Designing a minibinder for a phage ABA sandwich domain

How do you cover a protein surface where oily side chains sit beside charges and exposed backbone? Burying the oily groups is favorable, but any polar group that loses its water needs a new partner. That is the problem posed by our target, a bacterial Phage ABA sandwich domain-containing protein. Every structure and outcome here is computed, with no affinity measurement behind it.

The target sequence: MENQTQKQKTRELDLYMAQKVLGNKTYNDKNGQPREMLESGQSRPLRSYSSDMGAAWEVVEKMGISILPVEQGWFALVGNAKGWESPADFINYLQTADFAHSGAAVGESAAATICIAAMKAIERRDSDNAETFLN

Our 72-residue starting minibinder: SSLSSSERAALVAKLVAEYTRRMLKVYEKQLDDIDDDEDEDEKEQKRRVARVRFEIFLRIVAKWAARELAKN

The binder presents two helices. On the first, Y19, M23 and V26 lie along the target helix bearing P87, I91 and L94. The second runs from target K120, past V106 and the aromatic F75, W84 and F90, to P87. Each step modifies the best design so far, initially this one.

We begin with binder substitutions Y19L, I56A and R59M, and predicted affinity decreases sharply. Originally, Y19 covers target P87, A88 and I91, I56 nestles among L68, F75, W84 and F90, and R59 hydrogen-bonds to the backbone of P69. The variant cannot be placed reliably, so we can only infer that smaller side chains and a missing hydrogen-bond donor undermine these contacts.

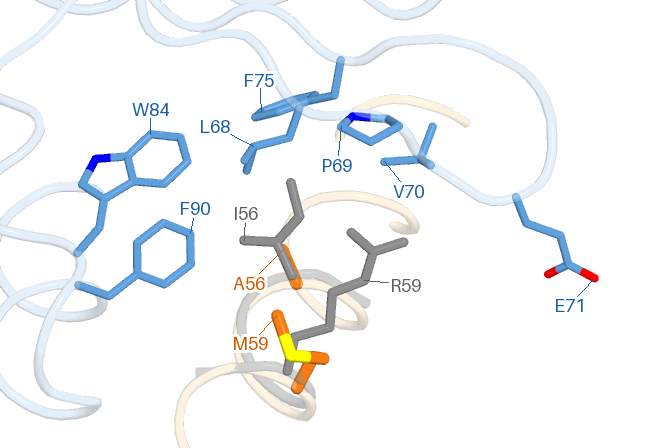
Binder I56A and R59M are laid onto the earlier pose near target P69, F75, W84 and F90, with old side chains gray, new ones orange and target residues blue. Each close-up shows one of several predicted models, with close polar atoms joined by dashes; the description keeps to bonds found in a majority of the models.

Next come E55Y and I56R, which are expected to hurt badly. Tyrosine removes a negative charge near target E71, but arginine brings a charge to a position surrounded by hydrophobic groups. That burial is a plausible cost, although there is no dependable pose to confirm it.

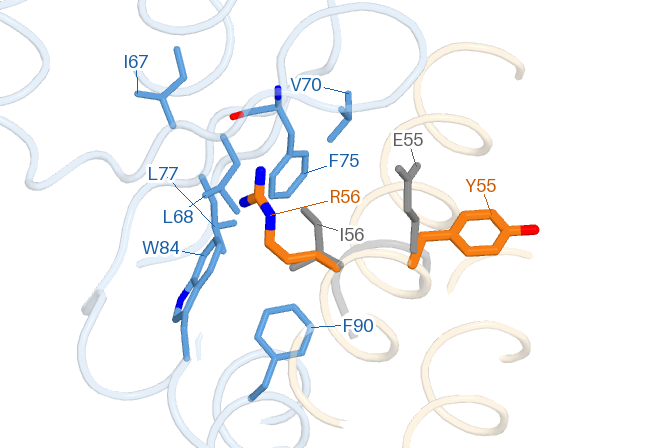
Binder I56R and E55Y are overlaid on the earlier pose beside target L68, V70, F75, W84 and F90.

With E42R, R48M and E55D, the modelled interaction gets much weaker. Binder E42 starts in a salt bridge with target K120, R48 rests against V106, and E55 sits near E71. Reversing the charge at 42 could turn attraction into repulsion, but the new arrangement is too uncertain to assign blame.

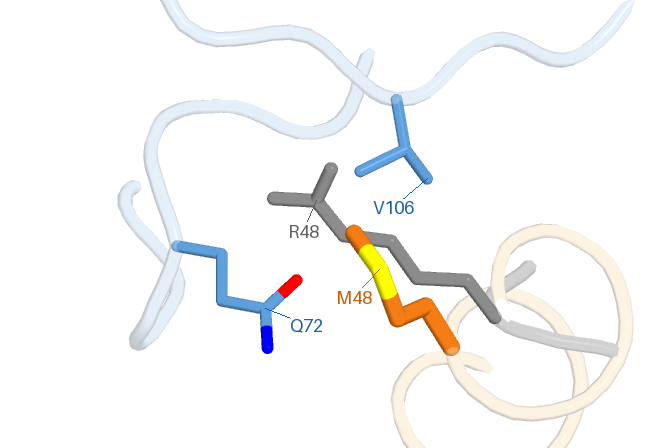
Binder R48M is shown with target Q72 and V106.

Pairing Y19D with R59I gives a poorer predicted binder. Aspartate is an unlikely replacement for a ring lying on target P87 and I91, and an isoleucine side chain cannot hydrogen-bond to P69. Again, we are reasoning from the old contacts, because the variant's placement is unclear.

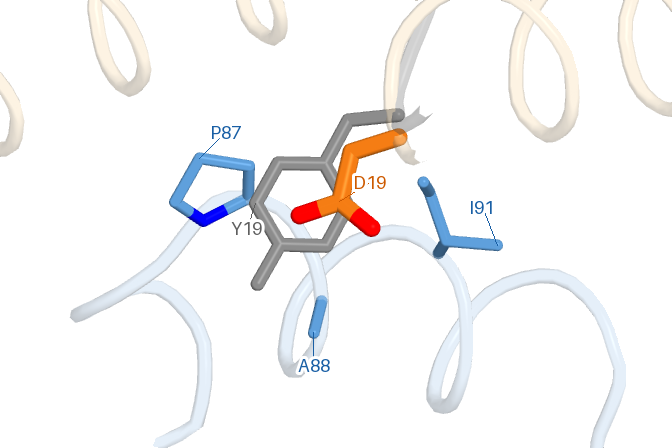
Binder Y19D appears beside target P87, A88 and I91.

Now take Q30W with R59I, a pair predicted to destabilize the complex. Tryptophan packs against target L94, which the glutamine only grazes, but binder V26 loses its own contact with L94. Meanwhile I59 gives up the bond to target P69. The new ring seems to trade one contact for another, leaving that loss uncompensated.

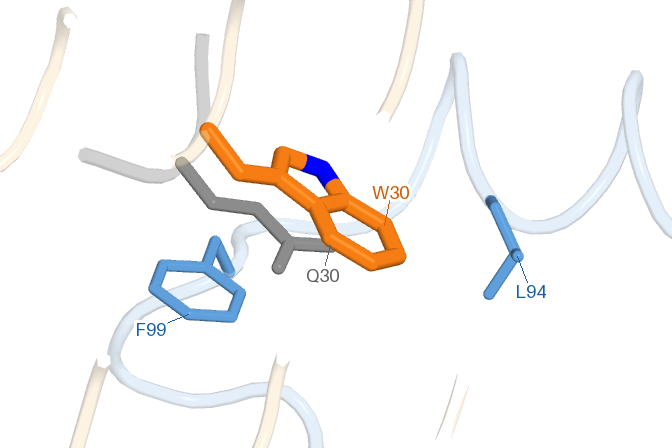
Binder Q30W is drawn with target L94 and F99.

M23V, R53V and F57H together decrease predicted affinity greatly. The original side chains collectively cover target F75, F90, I91 and L94, and R53 also hydrogen-bonds to S102. No trustworthy pose emerges, but shorter valines and a more polar histidine would probably cover this oily patch less well.

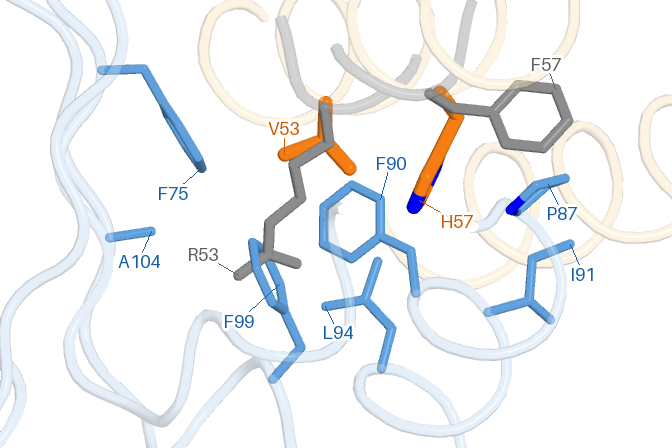
Binder R53V and F57H are seen among target F75, F90, I91 and L94.

After S5P, Y27F and V49I, predicted affinity is about the same. Binder positions 5 and 27 make no lasting target contact before or after. Position 49 keeps target V106 and exchanges A105 for A104, apparently an even trade. We still carry the starting design forward.

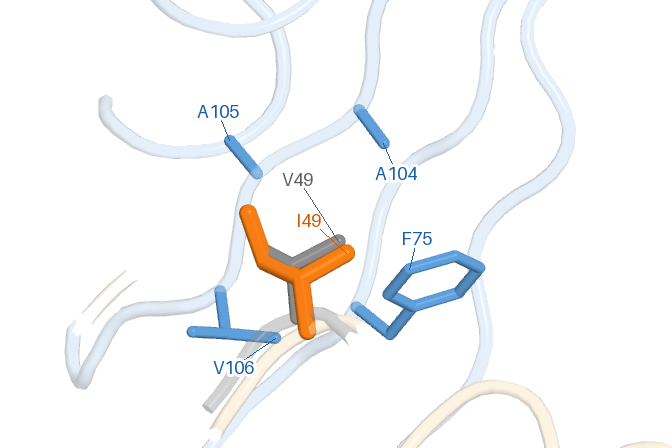
Binder V49I is shown near target A104, A105 and V106.

The next step combines R22K and R48A, and the modelled interaction gets stronger. Alanine retains the contact with target V106, suggesting that position 48 needs no long side chain. Lysine, however, loses arginine's hydrogen bond to target N92 and only brushes I91. Elsewhere, binder F57 gains target P87 while binder R53 loses F75. These mixed changes do not readily explain the gain. Both substitutions enter the best design so far.

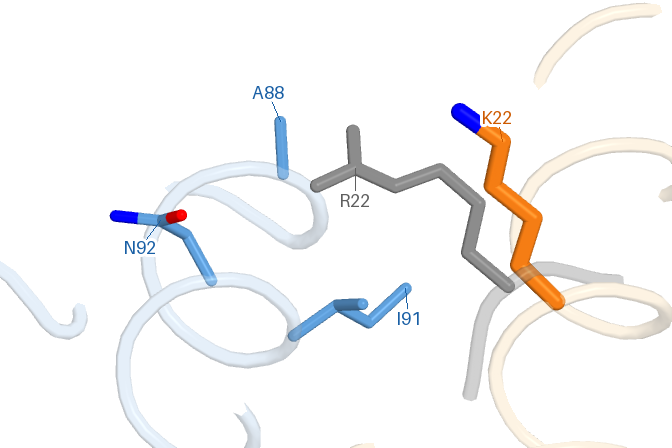
Binder R22K appears with target A88, I91 and N92.

On that background, V49I and R59I are expected to hurt. Position 49 keeps target A104 and A105 but loses V106, and position 59 again loses its bond to the P69 backbone. Since V49I is tolerated in the earlier combination, the missing hydrogen bond is the likelier cause. Neither substitution is kept.

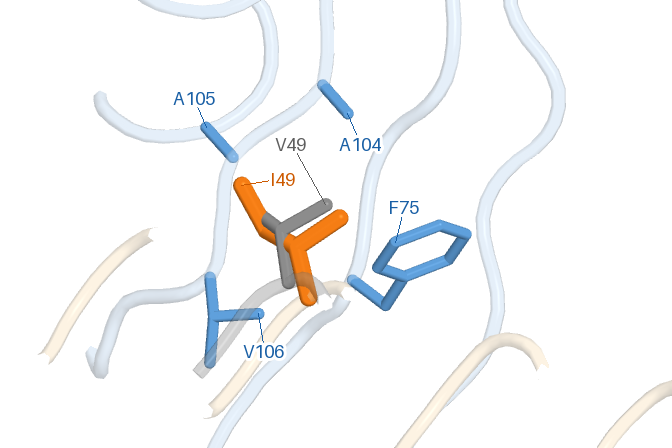
Binder V49I is drawn beside target F75, A104, A105 and V106.

Now consider S5P, K22E and R53L, which make a far better predicted binder. Position 5 still has no steady contact, and position 22 still just grazes target I91. At 53, leucine keeps arginine's contacts with target L94 and F99 and adds F75. A compact hydrocarbon plausibly suits these nonpolar neighbors because it avoids stripping water from a charge, though the charge reversal at 22 may also contribute. With all three, this becomes the best design so far.

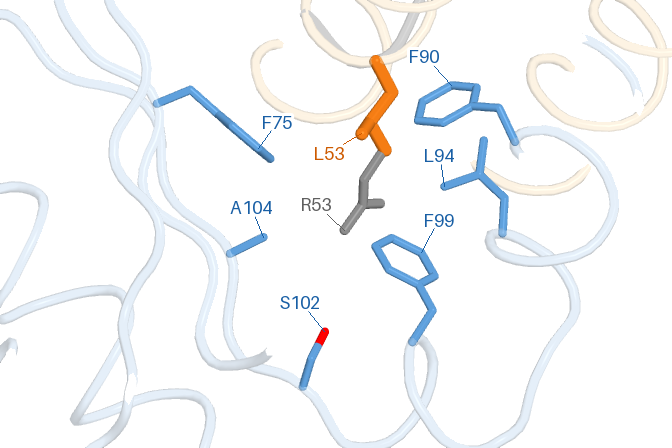
Binder R53L is shown among target F75, F90, L94 and F99.

With E42D and Q45V, predicted affinity decreases. Aspartate keeps the negative charge but is a carbon shorter, and the salt bridge to target K120 disappears. Valine loses glutamine's packing on target A105 and its hydrogen bond to the V106 backbone, merely skimming K120. Reach and polarity both seem useful here, and we keep the earlier residues.

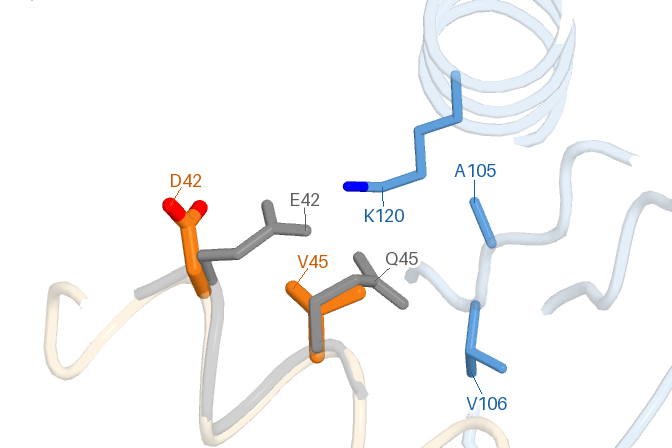
Binder Q45V and E42D appear near target A105, V106 and K120.

E22W, I60A and W64M are predicted to destabilize the complex. W22 spreads over target A88, I91 and N92, and binder K63 gains a salt bridge to E85. But A60 loses target W84 and F90 while picking up E85, and M64 retains P87 without S86. Binder Y19 and V49 also lose I91 and V106, respectively. The added contacts apparently cannot repay the lost packing, so the variant is set aside.

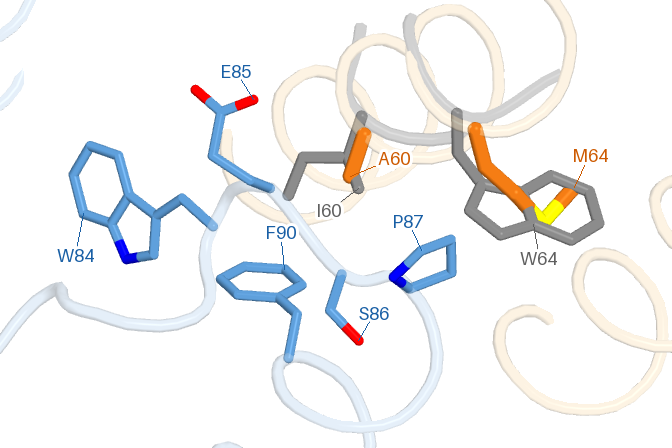
Binder I60A and W64M are drawn with target W84, S86, P87 and F90.

Next we have E40D, L53R and R59I, and the modelled interaction becomes far weaker. Position 40 has no steady target contact either way. Arginine at 53 holds target F99 but loses F75 and L94, while I59 loses P69. Binder Y19, V49 and E55 shed contacts too. This fits a preference for leucine at 53, although R59I prevents a clean comparison.

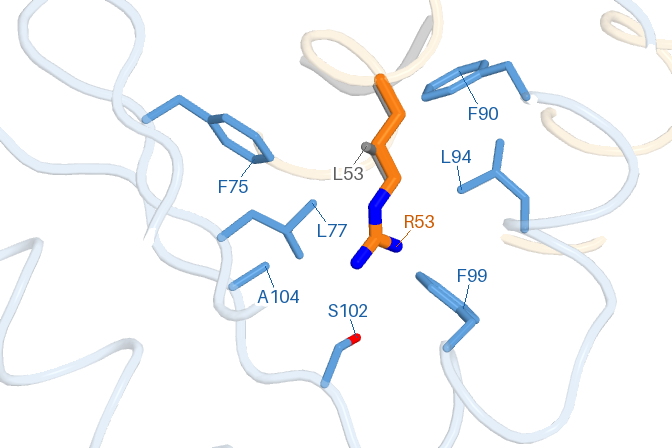
Binder L53R is seen beside target F75, L94, F99 and S102.

Substituting E42Q, F57L and I60M yields a poorer predicted binder. Neutral glutamine forfeits the salt bridge with target K120. L57 trades target P87 for L94, and M60 keeps the same neighbors as isoleucine. Binder L53 gains F90, but Y19, M23 and V49 each lose some packing. The missing charge pair and these wider shifts could both matter.

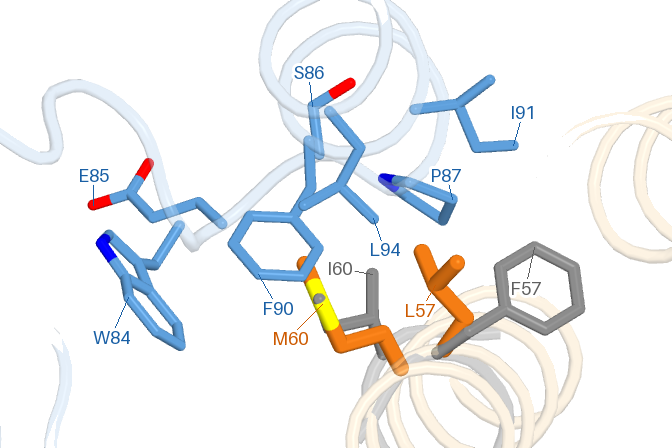
Binder I60M and F57L are shown with target W84, P87, F90, I91 and L94.

V26I, A48F and I60F bring a large decrease in predicted affinity. I26 adds target I91, F48 still meets only V106, and F60 keeps W84 and F90 but loses S86 and P87. Binder M23 and V52 lose packing, and the E42 salt bridge breaks. All three replacements are larger, so the extra bulk may disturb how the helices sit.

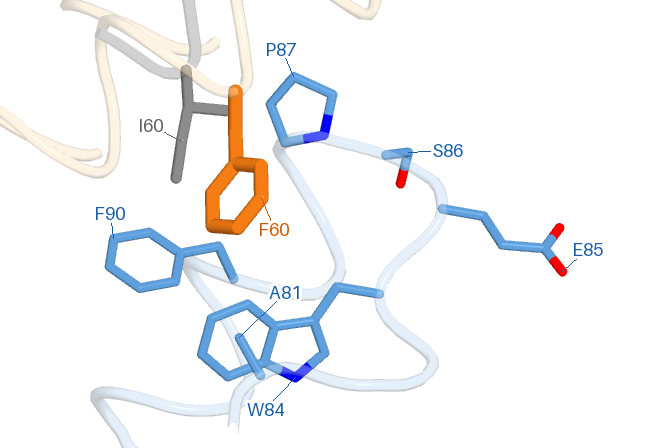
Binder I60F appears among target W84, S86, P87 and F90.

With F57L and V61A, the modelled interaction is essentially unchanged. Leucine preserves phenylalanine's contacts with target P87, F90 and I91, which suggests that the ring is dispensable. Alanine nearly lets go of P87, binder W64 loses S86, and binder R67 gains a salt bridge to target E85. Neither substitution is carried forward.

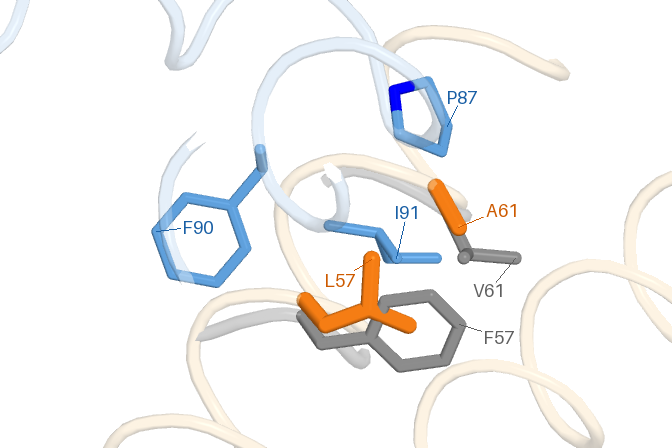
Binder F57L and V61A are drawn beside target P87, F90 and I91.

The best design overall therefore carries S5P, R22E, R48A and R53L relative to the start. It is a far better predicted binder, with a confidently modelled interface.

Its sequence: SSLSPSERAALVAKLVAEYTREMLKVYEKQLDDIDDDEDEDEKEQKRAVARVLFEIFLRIVAKWAARELAKN

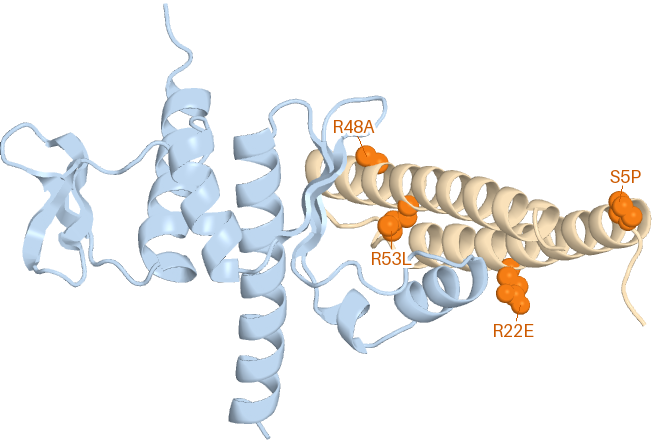
The whole final complex shows the target in pale blue and the binder in pale orange, with side chains that differ from the start as orange spheres.

So what does this target want? The predictions favor a closely fitted hydrophobic center, bearing in mind that every substitution here arrives with others. Binder L53 meets target F75, L94 and F99, while I56 and I60 sit against W84 and F90. Position 57 can take phenylalanine or leucine, alanine suffices at 48, and Y19, M23 and V26 cover the target helix.

Around that center, the predictions favor polar side chains long enough to reach their partners: binder E42 for target K120, Q45 for the V106 backbone, and R59 for the P69 backbone. They argue against putting charge at 53 or 56, shrinking 56 or 60 to alanine, adding bulky rings at 48 and 60 together, or trading those polar links for more hydrocarbon.